User: One loop tyrosine, ringed by binder side chains, stands out in this site on the class V chitinase of Quercus suber.

The target is: MENNLDWITVMAFDIGAPTWKPNLTEAPAALYNPFSEVSGDSEISSWIRAGFPARKIVFGLPYYGYAWKLKDANNHGFLAPANGADITADGALGYTHIRNRIIGQGGAITAFNYTFASDYCYNGTTWVGYDDVKSILAKILYAKGKGLLGYFTWRVGLDDNWTLSKTV

The starting 87-residue minibinder is: RRITYRHPPPRSEDEARRVVERNLDEMKREALRALAGHPDAPESLEDWELSDVAQLPDGDWAIYFVDPETGDEVADRFRFIPEGARQ

The predicted pose of the binder on its target:
Amino acid sequence: MENNLDWITVMAFDIGAPTWKPNLTEAPAALYNPFSEVSGDSEISSWIRAGFPARKIVFGLPYYGYAWKLKDANNHGFLAPANGADITADGALGYTHIRNRIIGQGGAITAFNYTFASDYCYNGTTWVGYDDVKSILAKILYAKGKGLLGYFTWRVGLDDNWTLSKTV
Amino acid sequence: RRITYRHPPPRSEDEARRVVERNLDEMKREALRALAGHPDAPESLEDWELSDVAQLPDGDWAIYFVDPETGDEVADRFRFIPEGARQ
Repeated sequence: MENNLDWITVMAFDIGAPTWKPNLTEAPAALYNPFSEVSGDSEISSWIRAGFPARKIVFGLPYYGYAWKLKDANNHGFLAPANGADITADGALGYTHIRNRIIGQGGAITAFNYTFASDYCYNGTTWVGYDDVKSILAKILYAKGKGLLGYFTWRVGLDDNWTLSKTV
Repeated sequence: RRITYRHPPPRSEDEARRVVERNLDEMKREALRALAGHPDAPESLEDWELSDVAQLPDGDWAIYFVDPETGDEVADRFRFIPEGARQ
């Protein structure tokens, strides 16, 4: 019988969302963020700096994102002026909805920002910050490079009301 | 890491953009340097285009470069320092 209380899960997502940061687009699960004190790297590094063993840390990866409504369709990067949530009341969208409805059927253009290690997509004034192949790969490589125990995936609205407790 | 440029605080985003355009090579080098250790970071921003210069709520500035082939983005944060701060 193993004692699963020996490790932690770092849930470094929902850092930015249109309900509490309505005026600028954000990377909701930024691995790095030179514009904020909070990022995946800052959370992981603070645990390690406090003496917690990296090999007992599990890195949470979100399979969802958030939609903002842009003020100007031609200004569609991170930290672009925005006017609250789009598509849903709080902007939250699952990965499958983003890939199939927003990008696939909707034709949204995808892009990756290397500074945040984060994916986004846009069409007209709809802007979505989310995780996709490049950002997930970047986070997996990060977890391996830091010697973390591993990673796990989390989906909005598909589990017990976004409970963040996990054992590995 | 805090990037600074010797110039009086610009009075507008248009003035800030012109200052950035005069210093573009240095700003690209600094943005690339900030990516050290990032997975899959680009090896050069030489062919990337200046996309935007915008003031942040705290008075600092953001600069954006875009790869015209992929649409991918790099961002950096900087501030202007008045002439007297060089001493």

How do they meet?

Advisor: All structures and binding outcomes here are computed, not measured. That tyrosine is target Y114, surrounded by binder L35, P42, W48, D72 and V74. The binder's fourth strand pairs with the backbone of target F112 and Y114 through E73. Binder L56, A62, A75 and R77 gather around a second aromatic residue, target F35.

User: Each candidate is compared with the best design so far, the parent. How does P42A/D52E/A62V/E73K fare?

Advisor: Besides their contacts just described for P42, A62 and E73, the swapped residues reach target N113 through E73 and graze N75 through D52. Predicted binding is weaker. The binder docks differently, with V62 against target L5, W47 and F52, and K73 in a salt bridge with target D6. No single swap can be blamed.

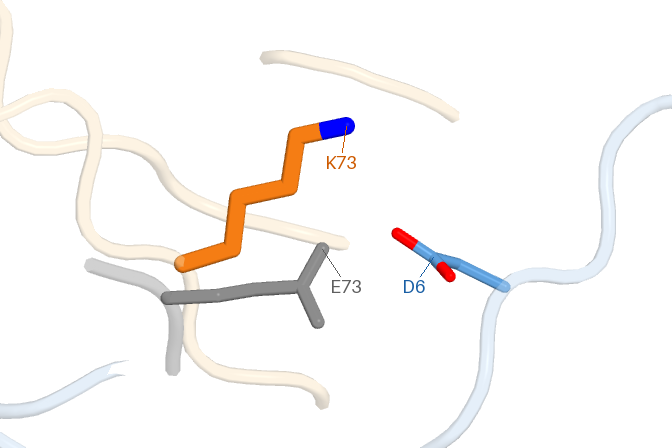
E73K near target D6, with the parent overlaid, the old side chain gray, the new one orange and the target blue. Here and below, any dashes link polar atoms that lie close in one sampled model; the text follows the consensus of the predictions, so the two can differ.

User: What about A41P/D52P/G71S/V74I?

Advisor: Binder V74 rests on target Y114, while A41, D52 and G71 brush target Y114, N75 and A111 respectively. This candidate is far inferior by the score. I74 keeps the tyrosine contact, but binder H38 loses target Y32 and its hydrogen bond to the Y114 backbone. The prolines may distort the binder's loop and second strand.

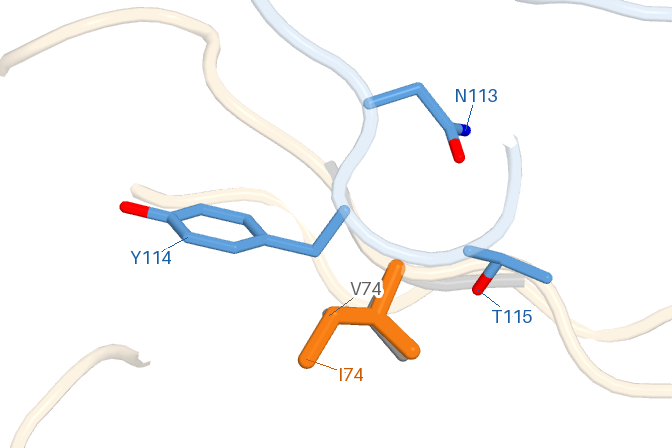
V74I beside target N113, Y114 and T115.

User: And L35Q/G37R/G71A/D76T?

Advisor: L35, in the binder's helix, lies against target Y114 and T115. G37, G71 and D76 skim target Y32, A111 and F35 respectively. Binding is predicted to be weaker. Q35 hydrogen-bonds to target T115 and the A71 backbone to target Y120, but Q35 leaves Y114 and binder H38 rearranges. The new polar contacts may not repay those losses.

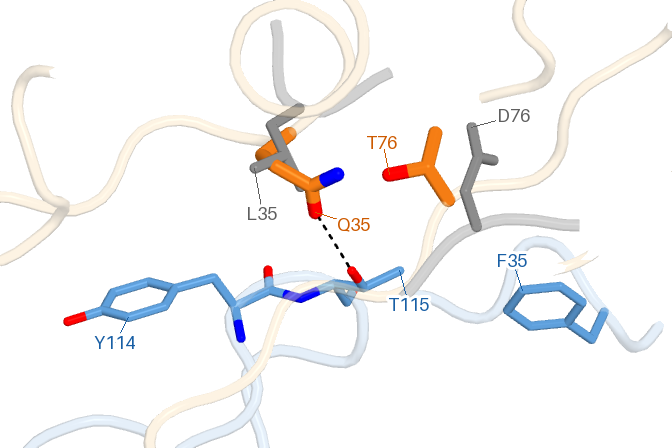
L35Q/D76T with target F35, Y114 and T115.

User: What does A75L do?

Advisor: A75, on the fourth strand, touches target F35 and hydrogen-bonds through its backbone to target T115. Predicted binding is stronger, so this becomes the parent. Leucine keeps both contacts and also reaches target F116, probably filling hydrophobic space that alanine leaves empty.

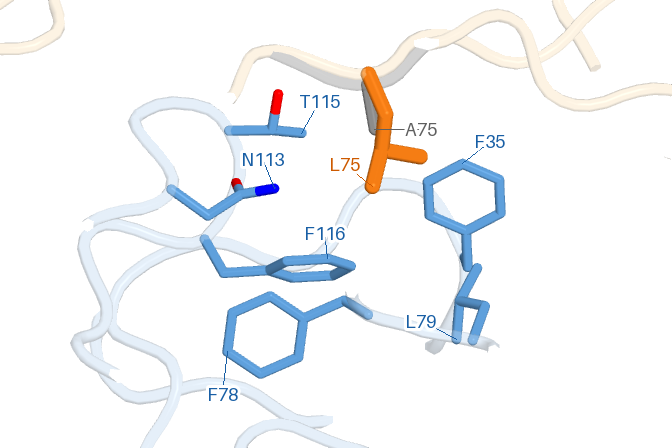
A75L among target F35, F78, L79 and F116.

User: How about D52E/E73P/V74I/R77Q?

Advisor: Binder D52 has no steady partner, E73 makes the strand pairing, and V74 and R77 contact target Y114 and F35 respectively. Predicted binding is far weaker, and no reliable docking emerges. Proline lacks a backbone NH, so E73P plausibly breaks the pairing, though the other swaps may contribute.

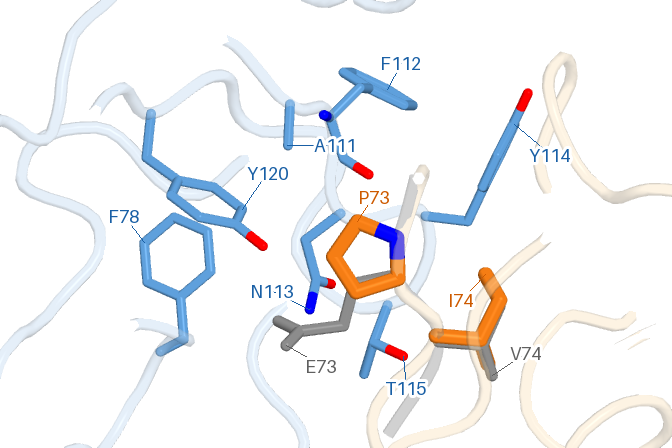
E73P/V74I laid onto the parent's pose, near target F112, N113 and Y114.

User: What happens with G71H?

Advisor: G71, on the fourth strand, only grazes target A111 and Y120. The candidate is about level by the score, and the parent stays. Histidine reaches target I109, a contact that seems to add little.

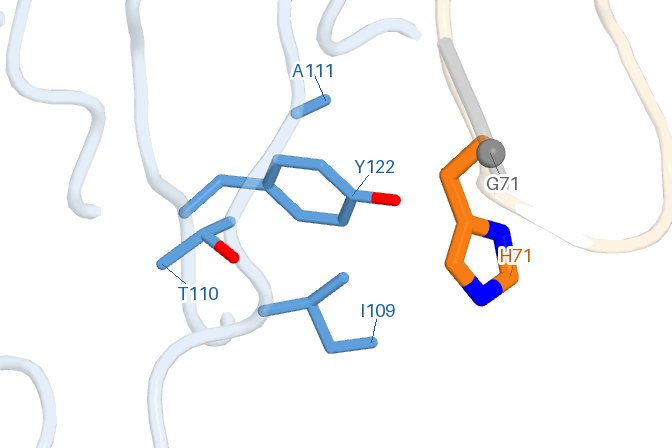
G71H with target I109, T110, A111 and Y122.

User: And E73G?

Advisor: Beyond its backbone pairing, E73 lies against target N113 and hydrogen-bonds to both N113 and the target's F78 backbone. The swap is inferior by the score. Glycine preserves the pairing but loses the rest, even as binder Y64 picks up N113. The glutamate side chain therefore appears useful, and glycine may also loosen the strand.

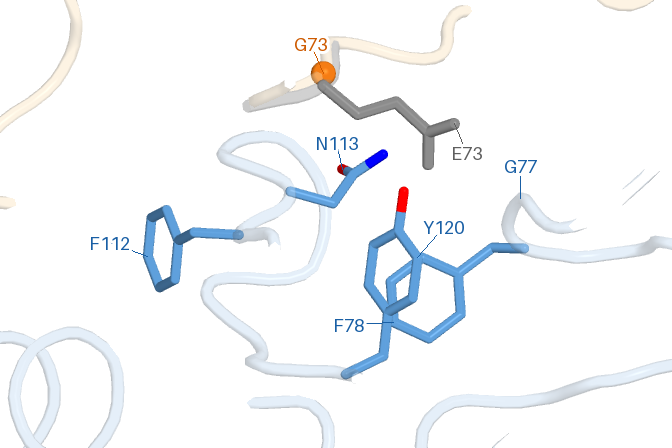
E73G near target F78, F112 and N113.

User: What comes of D40I?

Advisor: D40, in the loop after the binder's helix, lightly touches target Y114 and A138. Binding is predicted to be stronger, and D40I joins A75L in the parent. Isoleucine settles against target Y114, L137 and A138, while binder P39 gains target L31. This largely nonpolar patch probably suits a hydrocarbon better than a charge.

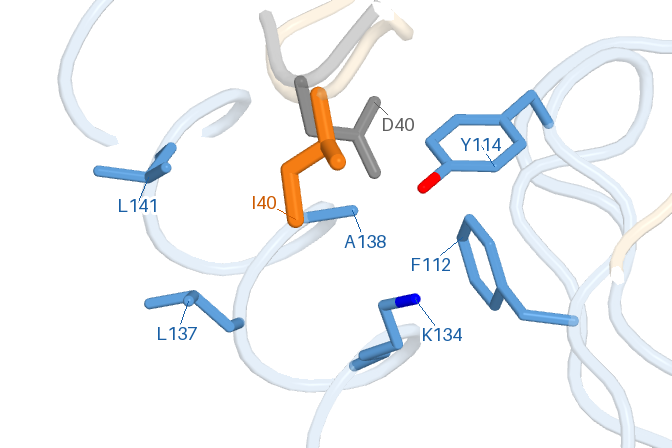
D40I beside target Y114, L137 and A138.

User: How does E26A fare?

Advisor: E26 sits in the binder's helix without a lasting target contact. Predicted binding is essentially unchanged, and the swap is dropped. Alanine finds no partner either, which likely explains the tie.

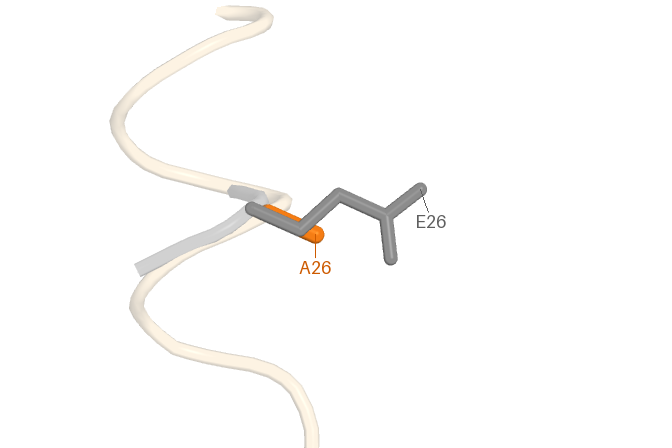
E26A, with no target residue close enough to draw.

User: And A62S?

Advisor: In this parent, A62 on the third strand has no steady hold on the target. The two designs are comparable by the score, so the parent stands. Serine meets target F35, while contacts elsewhere are both gained and lost, perhaps cancelling out.

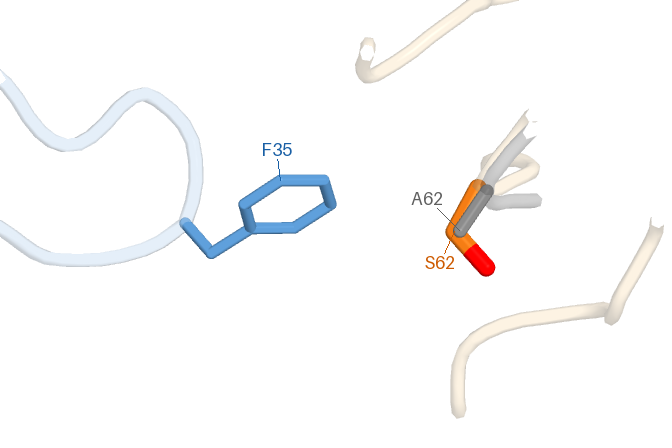
A62S with target F35.

User: What about W48F?

Advisor: W48 leans on target Y114 from a binder loop. Predicted binding stays about the same, and tryptophan is retained. Phenylalanine makes that contact too, suggesting a smaller aromatic ring suffices.

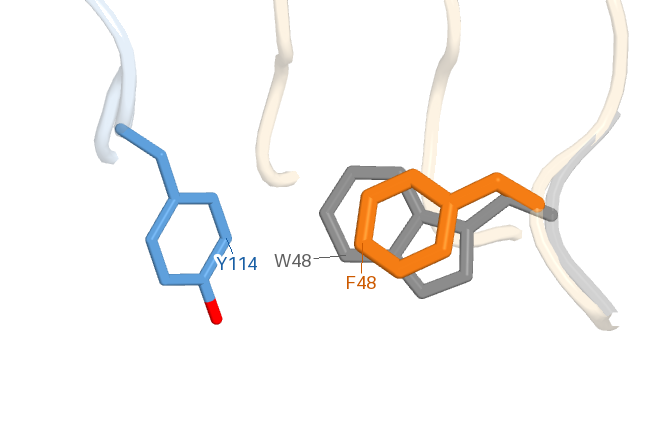
W48F beside target Y114.

User: What does L35V/H38Q/P42A/L75M do?

Advisor: Binder L35, H38 and P42 all engage target Y114, while L75 contacts target F35, L79, T115 and F116. By the score, the result is far inferior. The binder shifts, V35, Q38 and A42 lose steady contact, and M75 merely brushes target G157. Disturbing the grip on both aromatic anchors at once is a likely cause.

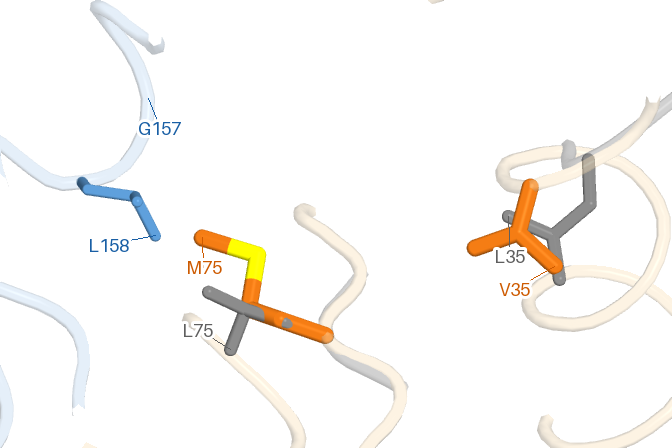
L35V/L75M with the parent overlaid, near target G157 and L158.

User: How about L24A/V66R/G71H/D76E?

Advisor: Binder L24 and V66 have no steady partners, G71 skims target A111 and Y120, and D76 skims target F35. This candidate is superior by the score, and all four swaps carry forward. E76 lies against target T115 and hydrogen-bonds to it, H71 meets target I109, R66 grazes target H76, G77 and Y120, and A24 stays clear. Binder L75 also gains target F78. Glutamate's longer reach may help, but only G71H appears alone, and it is neutral on an earlier parent.

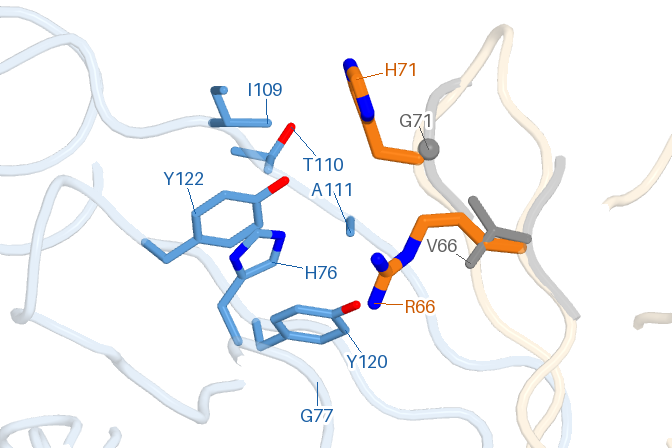
V66R/G71H near target H76, G77, I109 and Y120.

User: And L35E/Y64K/E73P/V74N?

Advisor: Binder L35 and, more lightly, V74 touch target Y114. Y64 hydrogen-bonds to the target's F78 backbone, and E73 pairs the strands. Predicted binding is much weaker, with no dependable placement of the binder. Proline again may break the pairing, and polar side chains around the tyrosine could add to the damage.

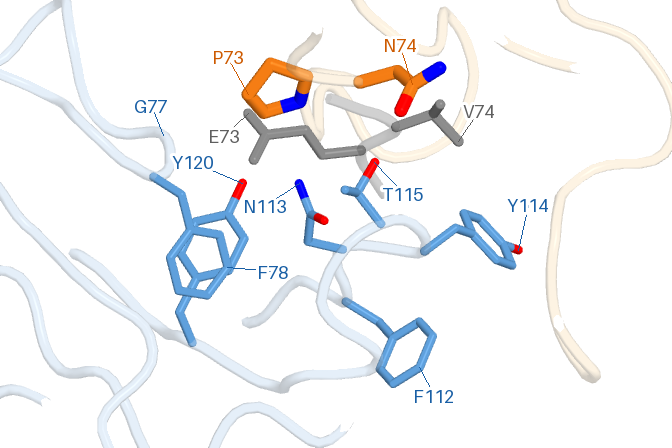
E73P/V74N with target F112, N113, Y114 and T115.

User: What happens with D52G/R66Y/E73A/R77Y?

Advisor: Binder D52 grazes target N75, and R66 the neighboring H76 and G77. E73 bonds to target N113 and F78, while R77 bonds to the target's P34 backbone and rests on F35. Predicted binding comes out weaker. G52 and Y66 have no steady contact, A73 keeps only the backbone pairing, and Y77 touches P34 and F35 without the bond. The lost hydrogen bonds probably matter, consistent with E73G.

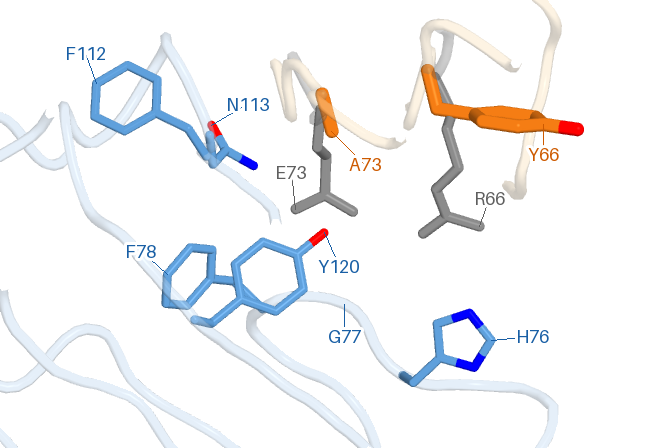
R66Y/E73A near target H76, G77, F78 and N113.

User: What about P42R/L56F/Y64L/L75E?

Advisor: Binder P42 touches target Y114, L56 touches target F35, and Y64 bonds to the target's F78 backbone. L75 nestles among target F35, F78, L79 and F116. The candidate proves far inferior by the score. F56 adds target L79, but R42 loses the tyrosine, L64 loses the hydrogen bond, and E75 keeps only F35 from that cluster. A charge in such hydrophobic surroundings is probably costly, though its effect is not isolated.

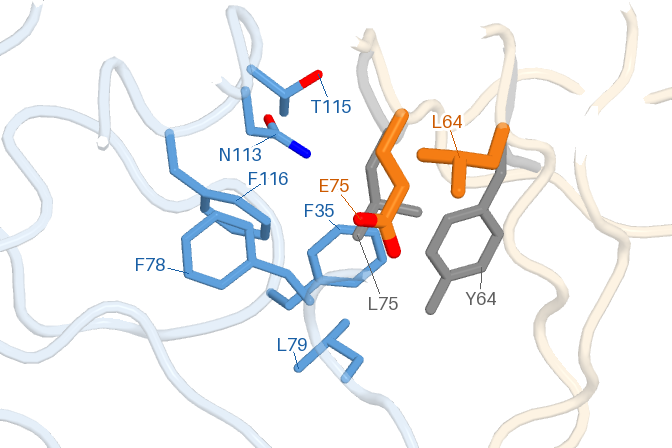
Y64L/L75E among target F35, F78, L79, N113 and F116.

User: Which design is best overall?

Advisor: It carries L24A/D40I/V66R/G71H/A75L/D76E, and its predicted binding is far stronger than the starting design's, with a confidently modelled interface.

Its sequence is: RRITYRHPPPRSEDEARRVVERNADEMKREALRALAGHPIAPESLEDWELSDVAQLPDGDWAIYFRDPETHDEVLERFRFIPEGARQ

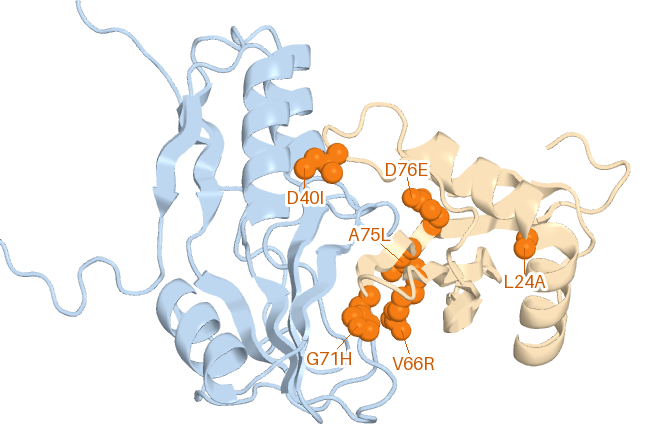
The whole final complex, with the target pale blue, the binder pale orange and side chains that differ from the start as orange spheres.

User: What does this target want from a binder?

Advisor: The predictions favor a strand paired with the backbone of target F112 and Y114, flanked by hydrophobic contacts. Single swaps give the clearest support to three binder residues: leucine at 75 for the cluster around target F35 and F116, isoleucine at 40 for target Y114, L137 and A138, and glutamate at 73 for hydrogen bonds to target N113 and F78.

The favored design also surrounds target Y114 with binder L35, H38, P42 and an aromatic at 48. It keeps polar links from binder Y64, D72, E76 and R77 to target F78, K134, T115 and P34 respectively, though their separate worth is untested.

The predictions argue against stripping the side chain from binder position 73. On the evidence of combined swaps only, they also disfavor proline in the strands, a charge at 75 and polar replacements around the target's tyrosine.